Nanobody variants against a Por secretion system sorting domain

The target is the Por secretion system C-terminal sorting domain from Kaistella antarctica: MLSNGSSIKSNLIIYRDGNDFVLKSNSKIITGLEVYDASGRLLIQLKPNQKETRIDASAFVNGTYVLRIDQEGTLVTKKIIK

The starting nanobody, numbered sequentially like the target rather than by an antibody scheme, is the first template: QVQLVESGGGLVQAGGSLRLSCAASGSISSFNLMGWYRQAPGKQRELVAVIFSRGPKFYADSVEGRSTISSDNAKNTVYLQLSSLKPEDTAVYYCNANTHDSNRVNNNSIYWGQGTQVTVSS

The predicted pose of the binder on its target:
């Protein structure tokens, strides 16, 4: 029997594909995604229920965005820069 | 209408600590998030930290490991604990809040406080 490690890491990859940011999880399903601008305004709210989802950033102004991501009850934040 | 009032700023020596408070009052139904920002002279306002309803927290790289954002929901108050302060942390610190219900993308209600000055002397 193999034992798992005690630490939990978000195995979430984010990369740009044209005008999109692509979120990929190697483990848990992405059950929720919220995108906030630098002033705290909610711009996008999705419930993908998939291991992969996309953010259409074609209308984003240049700047920092904060993602609030729910992976089956585990909440994490990520920063993206357009 | 929501009013945000920051306090706890001041003059502190490098290496010191401060706790900033942001008290919210007025017609408050719910908070989606509250955040701390700062603006140094001649610079753009930058995000420092955010606390979301039901979590999680976010910290900018410039303060990660040296700051803690927290809330006291009974007092409608959010705190920013700053430690290991550096002269480059000198800025006006602003609190903001989004009272938008998280299920309505186009109904953001953003409020800003008036700011509290933090000055870190070397």
């Amino acid at each position: 029997m193999l034992s798992n490690g005690s630490s939990i890491k978000s195995n979430l990859i984010i990369y740009r594909d044209g005008n999109d940011f692509v979120l990929k999880s190697n483990s848990k399903i992405i059950t929720g995604l919220e995108v906030y601008d630098a002033s705290g305004r909610l711009l996008i709210q999705l419930k993908p229920n998939q291991k992969e989802t996309r953010i259409d950033a074609s209308a984003f102004v240049n700047g920092t965005y904060v993602l609030r991501i729910d992976q089956e009850g585990t909440l994490v934040t990520k920063k993206i820069i357009k | 209408q929501v009013q945000l009032v920051e306090s706890g700023g001041g003059l502190v020596q490098a290496g010191g600590s401060l706790r900033l408070s942001c008290a919210a009052s007025g017609s408050i139904s719910s908070f989606n998030l509250m955040g701390w920002y700062r603006q140094a002279p001649g610079k753009q306002r930058e995000l420092v930290a955010v606390i979301f309803s039901r979590g999680p927290k976010f910290y900018a790289d410039s303060v990660e490991g040296r700051s803690t954002i927290s809330s006291d929901n009974a007092k409608n108050t959010v705190y920013l604990q700053l430690s290991s302060l550096k002269p480059e942390d000198t800025a006006v610190y602003y609190c903001n809040a989004n009272t938008h219900d998280s299920n309505r993308v186009n109904n953001n209600s953003i409020y800003w406080g008036q700011g509290t000055q933090v000055t870190v002397s070397s």

Every structure and every effect on binding here is a computed prediction, not a measurement.

Would P56->F/N108->Q count as an affinity-maturing change? The binder's P56, in CDR2, rests against target R68, L75, V76 and T77. Its N108, in CDR3, lies against target R41 and hydrogen-bonds to the L42 backbone.

Prediction: No, it erodes affinity sharply. No reliable bound arrangement emerges. A phenyl ring may be too bulky for proline's place, though this variant alone cannot separate the replacements.

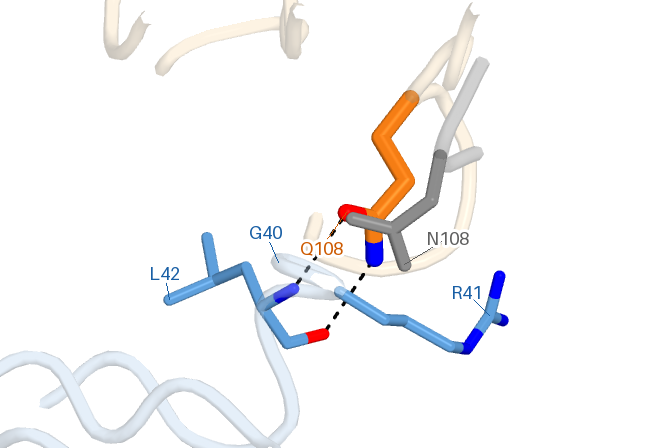
N108->Q beside target G40, R41 and L42, with the old side chain gray, the new one orange and target residues blue. The close-ups each come from a single predicted structure, whose polar contacts are dashed; the text follows the consensus of the predictions, so the two can differ.

Is F52->I/F58->L bad news for binding? Both are CDR2 rings: F52 contacts target Y36, V66, R68 and T77, and F58 covers target V66, T77 and K79.

Prediction: Yes, binding suffers badly. The nanobody has no convincing placement. Both new side chains are hydrophobic, so the flat shape and size of one or both rings probably matter.

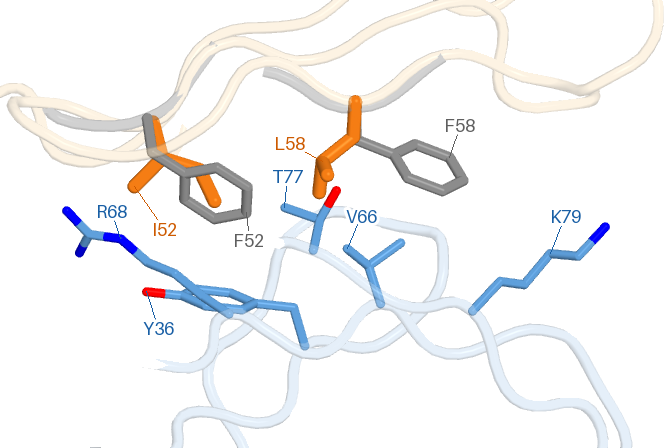
F52->I/F58->L overlaid on the template's pose, with target Y36, V66, R68, T77 and K79.

Does binding rise after P56->D/N108->Q? In the template, P56 sits against target R68 and L75 through T77, while N108 meets target R41 and the L42 backbone.

Prediction: Yes, it rises, and this variant becomes the template. D56 forms a salt bridge with target R68 and touches L75. Q108 keeps the backbone bond and lies against both R41 and L42. The nanobody shifts: its R54 pairs with target D70, while its S53 and G55 lose their backbone bonds to R68.

The first variant also carries Q108, so the gap between them comes from position 56, probably because a small acid complements arginine. The glutamine's own effect is unknown.

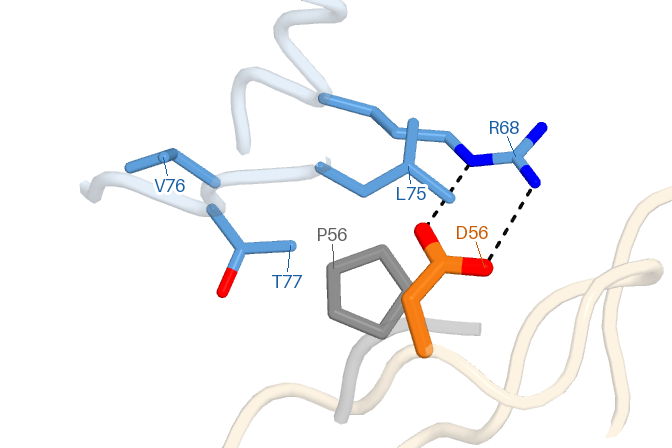
P56->D with target R68, L75, V76 and T77.

Would N32->Y/I110->D mature affinity? N32, in CDR1, only grazes target Y36 and L42. I110, in CDR3, leans on target R41.

Prediction: No, affinity drops steeply, and the complex cannot be modelled with confidence. Tyrosine may crowd the interface, or aspartate may give up useful nonpolar contact with the arginine's long side chain.

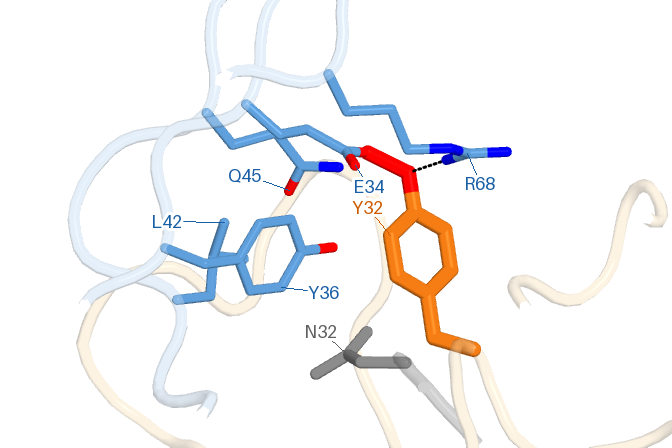
N32->Y near target E34, Y36, L42, Q45 and R68.

Is F52->Y/R104->Y bad news for binding? F52 sits against target Y36, R68 and T77. R104, in CDR3, forms a salt bridge with target E34, hydrogen-bonds to Y36 and touches L42, though it lies near the like-charged R68.

Prediction: Yes, binding suffers. Y52 keeps the same neighbors, but Y104 merely brushes target Q45. Losing the arginine's contacts is the likelier cause, although the added hydroxyl at 52 could also cost something.

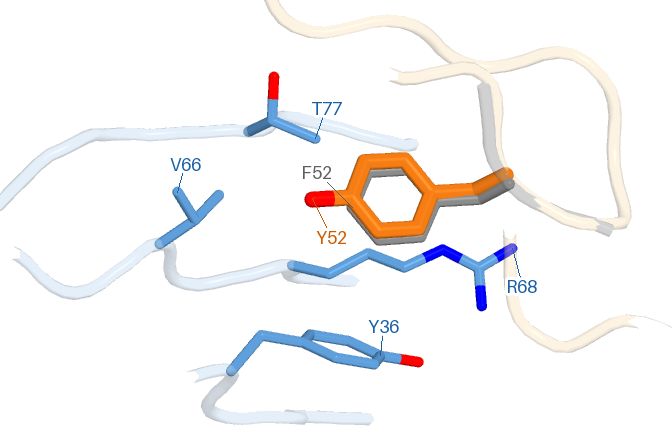
F52->Y among target Y36, V66, R68 and T77.

Does binding rise after R54->N/F58->M/R104->K? The binder's R54 pairs with target D70 and touches L75, close to the positive R68. F58 covers target V66, T77 and K79, and R104 engages target E34, Y36 and L42.

Prediction: No, it falls a long way. N54 hydrogen-bonds to target R68, M58 trades V66 for K78, and K104 makes only a backbone bond to Q45. The binder's K57 also loses its backbone bond to target T77. The broken salt bridges and missing ring may all contribute, and keeping a positive charge at 104 does not preserve the pairing with E34.

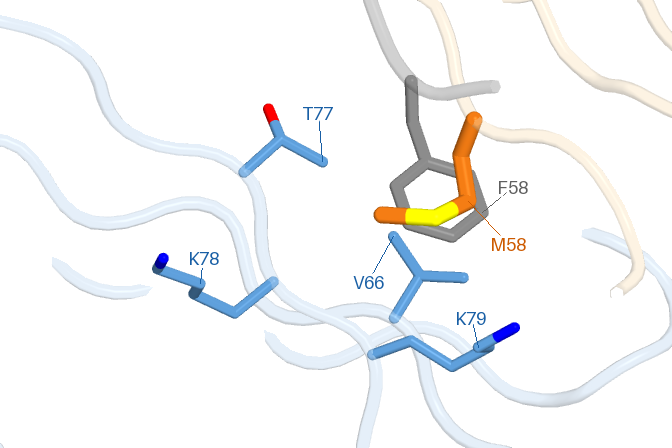
F58->M with target V66, T77, K78 and K79.

Would N32->K/F52->I/F58->Y be an affinity-maturing change? N32 lightly touches target Y36 and L42. F52 meets target Y36, R68 and T77, and F58 meets V66, T77 and K79.

Prediction: No, it erodes affinity severely, leaving no dependable pose. Isoleucine at 52 recurs from an earlier setback, which makes it a suspect. Lysine at 32 also adds positive charge near a face that already carries arginines.

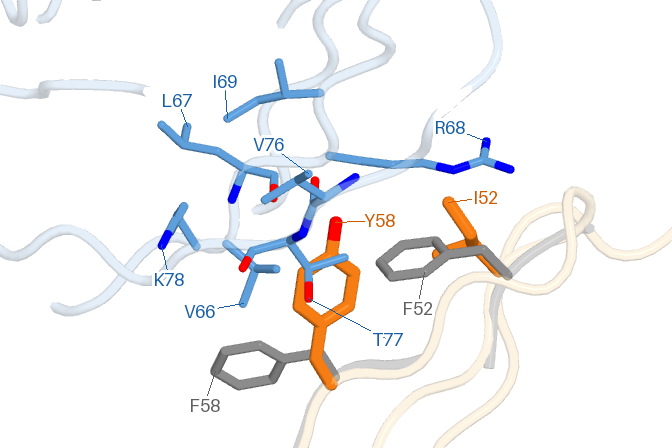
F58->Y/F52->I overlaid on the template's pose, near target V66, R68, T77 and K78.

Does L33->I/F52->M/V105->D spell trouble for binding? L33, in CDR1, contacts target Y36 and G40. F52 contacts target Y36, R68 and T77, and V105, in CDR3, rests on target L42.

Prediction: Yes, binding suffers heavily. I33 keeps leucine's partners, but M52 no longer reaches target Y36, and D105 makes no lasting contact. The binder's R104 also lets go of target E34 and Y36. Removing a ring and putting a charge beside a leucine plausibly weaken this nonpolar patch together.

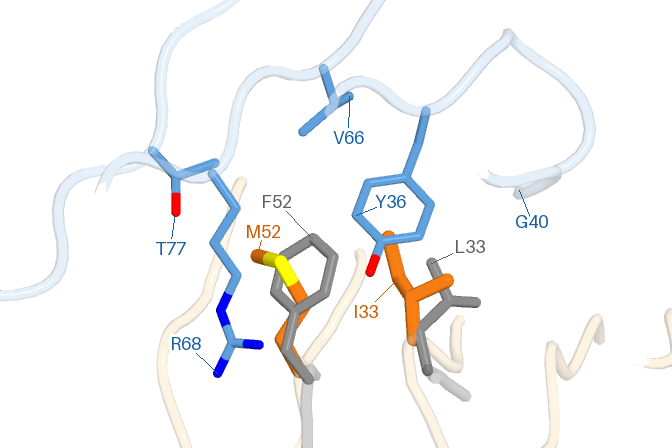
F52->M/L33->I with target Y36, G40, V66, R68 and T77.

Does binding rise after S53->D/H100->F/S102->Y? S53, in CDR2, only skims target R68. Neither H100 nor S102, both in CDR3, holds a stable contact with the target.

Prediction: Yes, it rises, and all three replacements pass into the template. D53 joins D56 in pairing with target R68. F100 settles on target Y36 and L42, while Y102 lies against E34, L42 and Q45 and hydrogen-bonds to E34 and R68.

The binder's R104 gives up its contacts in that area. The rings appear to take over its patch without bringing a positive charge near R68, but the gain belongs to the three replacements as a group.

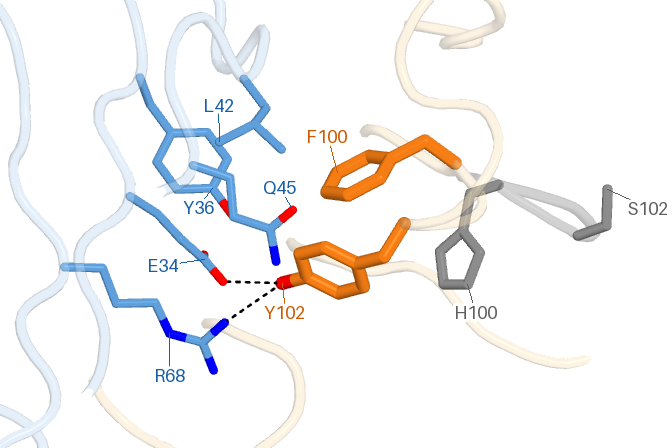
S102->Y/H100->F, with the old binder overlaid on the new pose, beside target E34, Y36, L42, Q45 and R68.

Would D53->E/F58->N/Y102->L mature affinity? D53 pairs with target R68, and F58 spans target V66 and T77 through K79. Y102 bonds to target E34 and R68 and touches L42 and Q45.

Prediction: No, it erodes affinity greatly. E53 keeps the salt bridge, and N58 hydrogen-bonds to target K79 and the T77 backbone. However, N58 leaves V66, L102 has no persistent contact, and the binder's F52 and K57 come away from target T77. The new polar bonds seem a poor exchange for the lost rings.

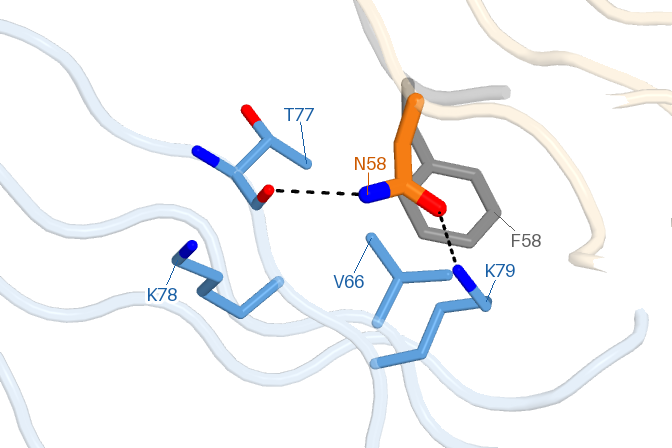
F58->N with target V66, T77, K78 and K79.

Is D53->S/K57->T/F100->Y bad news for binding? D53 pairs with target R68, K57 in CDR2 bonds through its backbone to target T77, and F100 rests on target Y36 and L42.

Prediction: Yes, binding weakens. T57 keeps the backbone bond, but S53 hardly reaches R68 and Y100 loses steady contact. The binder's Y102 slips off target E34 and L42 as its R104 returns to E34 and Y36. The lost salt bridge may be responsible, or the added hydroxyl may unsettle CDR3.

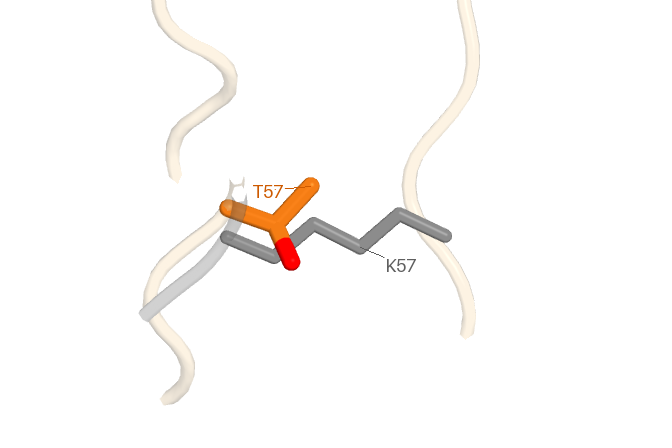
K57->T, with no target residue close enough to be drawn.

Does binding rise after D53->S/N96->A? D53 forms a salt bridge with target R68, and N96, in CDR3, hydrogen-bonds to the backbone of target S39.

Prediction: No, it falls. S53 only grazes R68, and A96 makes no regular contact. The binder's Y37 and N98 bond to the S39 backbone instead, while its L33 leaves target Y36 and G40. Each replacement removes a polar anchor, so either could explain the decline.

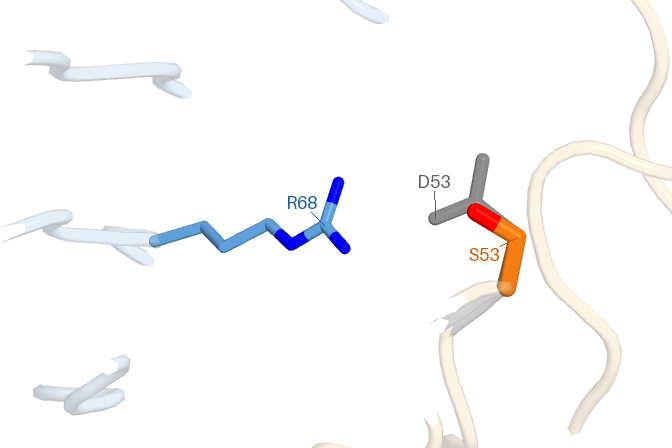
D53->S beside target R68.

Would D53->S/D56->S/Q108->K count as affinity-maturing? Both aspartates pair with target R68, and D56 also touches L75. Q108 lies along target R41 and L42, bonding to the L42 backbone.

Prediction: No, affinity collapses, and no trustworthy complex forms. Charge is a likely reason: R68 loses its acidic partners, and a lysine arrives where glutamine lay against the positive R41.

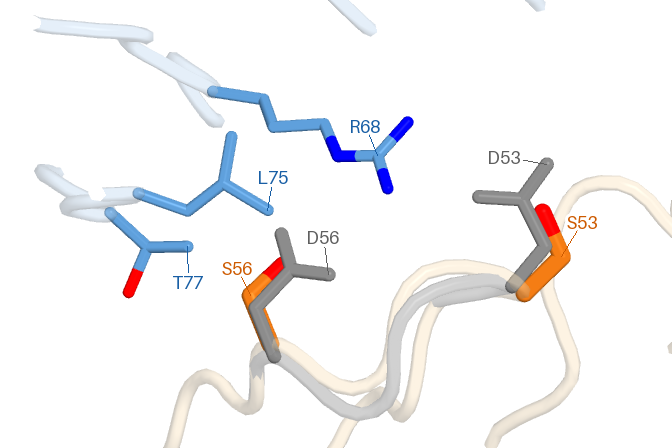
D56->S/D53->S overlaid on the template's pose, with target R68, L75 and T77.

Is D56->E/N98->Q/I110->D bad news for binding? D56 engages target R68 and L75. N98, in CDR3, hydrogen-bonds to the backbone of target G40, and I110 leans on target R41.

Prediction: Yes, binding suffers greatly. E56 and Q98 keep their polar bonds, but D110 finds no stable partner, even in R41. The binder's framework residue Y37 leaves target A38, and its L33 leaves G40. Aspartate at 110 again accompanies a large loss, though the longer side chains may also disturb the fit.

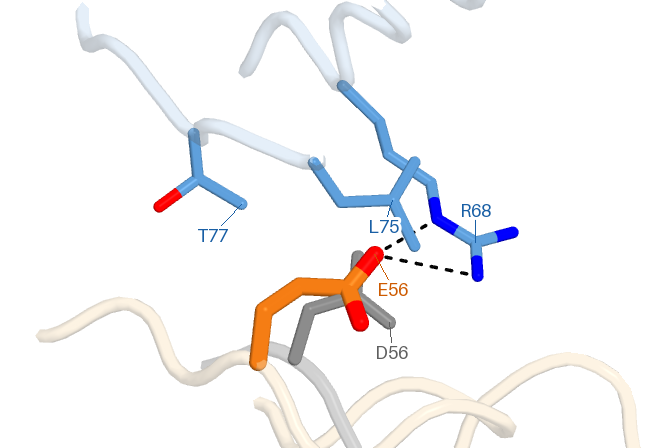
D56->E with target R68, L75 and T77.

Does binding rise after L33->H/F58->L? L33 sits on target Y36 and G40, and F58 stretches across target V66, T77, K78 and K79.

Prediction: No, it falls. H33 keeps its neighbors and adds a bond to the G40 backbone, but L58 no longer reaches K79. The binder also loses the salt bridge from its framework D61 to target K79 and the backbone bond from its K57 to T77. The ring at 58 may help hold this edge in place.

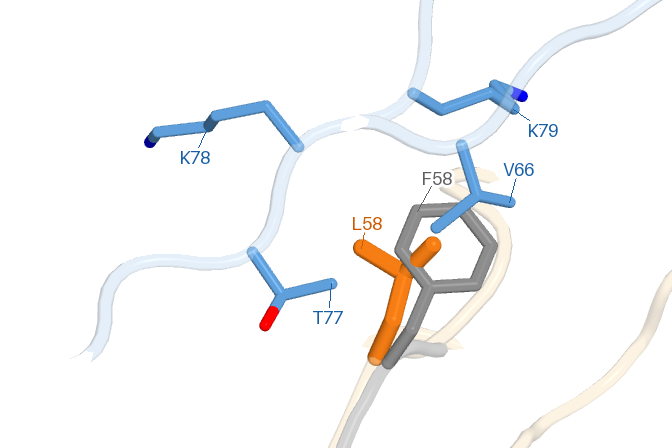
F58->L with target V66, T77, K78 and K79.

Would Y102->I/I110->V mature affinity? Y102 hydrogen-bonds to target E34 and R68 while lying against E34, L42 and Q45. I110 contacts target R41.

Prediction: No, it erodes affinity. I102 touches only Q45, and V110 just brushes target S39 and R41. Both side chains shrink and isoleucine lacks tyrosine's hydroxyl, so lost surface and lost hydrogen bonds probably share the cost.

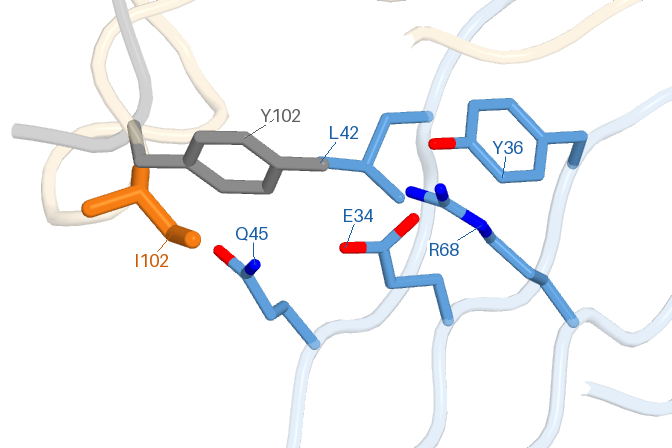
Y102->I near target E34, Y36, L42, Q45 and R68.

Does F52->I/D53->N/R54->K spell trouble for binding? F52 contacts target Y36, R68 and T77, D53 pairs with R68, and R54 pairs with D70 and touches L75.

Prediction: Yes, binding suffers severely, with no credible placement on the target. The replacements look mild, but together they remove a ring, neutralize an acid and change the group facing D70. Any of these might undermine the hold of CDR2.

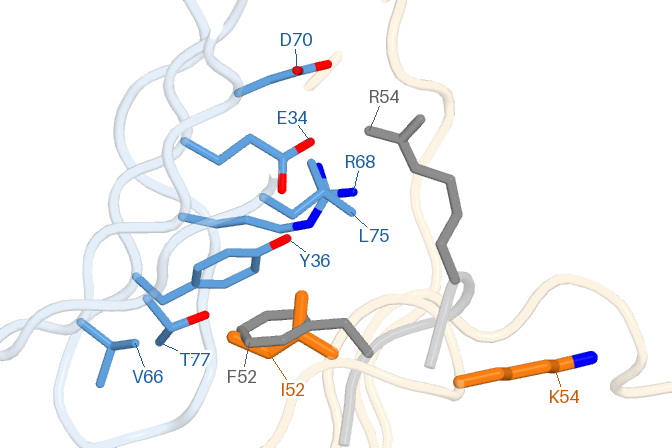
F52->I/R54->K near target Y36, V66, R68, D70, L75 and T77.

The best design overall carries S53->D/P56->D/H100->F/S102->Y/N108->Q. It has a confidently modelled interface and is predicted to bind far better than the starting nanobody.

Its sequence is: QVQLVESGGGLVQAGGSLRLSCAASGSISSFNLMGWYRQAPGKQRELVAVIFDRGDKFYADSVEGRSTISSDNAKNTVYLQLSSLKPEDTAVYYCNANTFDYNRVNNQSIYWGQGTQVTVSS

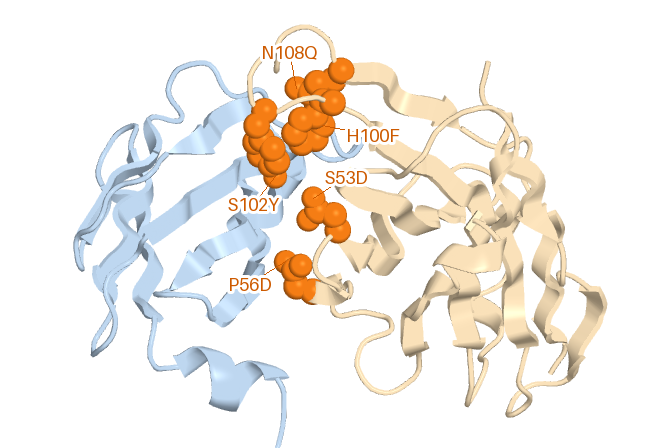
The whole final complex, with the target pale blue, the binder pale orange and the side chains that differ from the start as orange spheres.

The predictions favor a binder that matches the charges on this target's strands: aspartates at binder positions 53 and 56 for target R68, arginine at 54 for target D70, and aspartate at 61 for target K79. They also favor broad rings around these pairs. Phenylalanines at 52 and 58 cover target Y36, V66, T77 and K79, phenylalanine at 100 covers Y36 and L42, and tyrosine at 102 offers a hydroxyl to E34 and R68.

Along the target's loop from A38 to L42, the favored binder bonds to the backbone through Y37, N96, N98 and Q108, and supplies nonpolar contact through L33, I110 and W112.

The predictions argue against replacing the rings at 52, 58 or 102 with nonaromatic side chains, removing the acids beside target R68, or placing phenylalanine at 56 or aspartate at 110. Every variant changes several residues at once, so these preferences are firmer as a pattern than at any single position.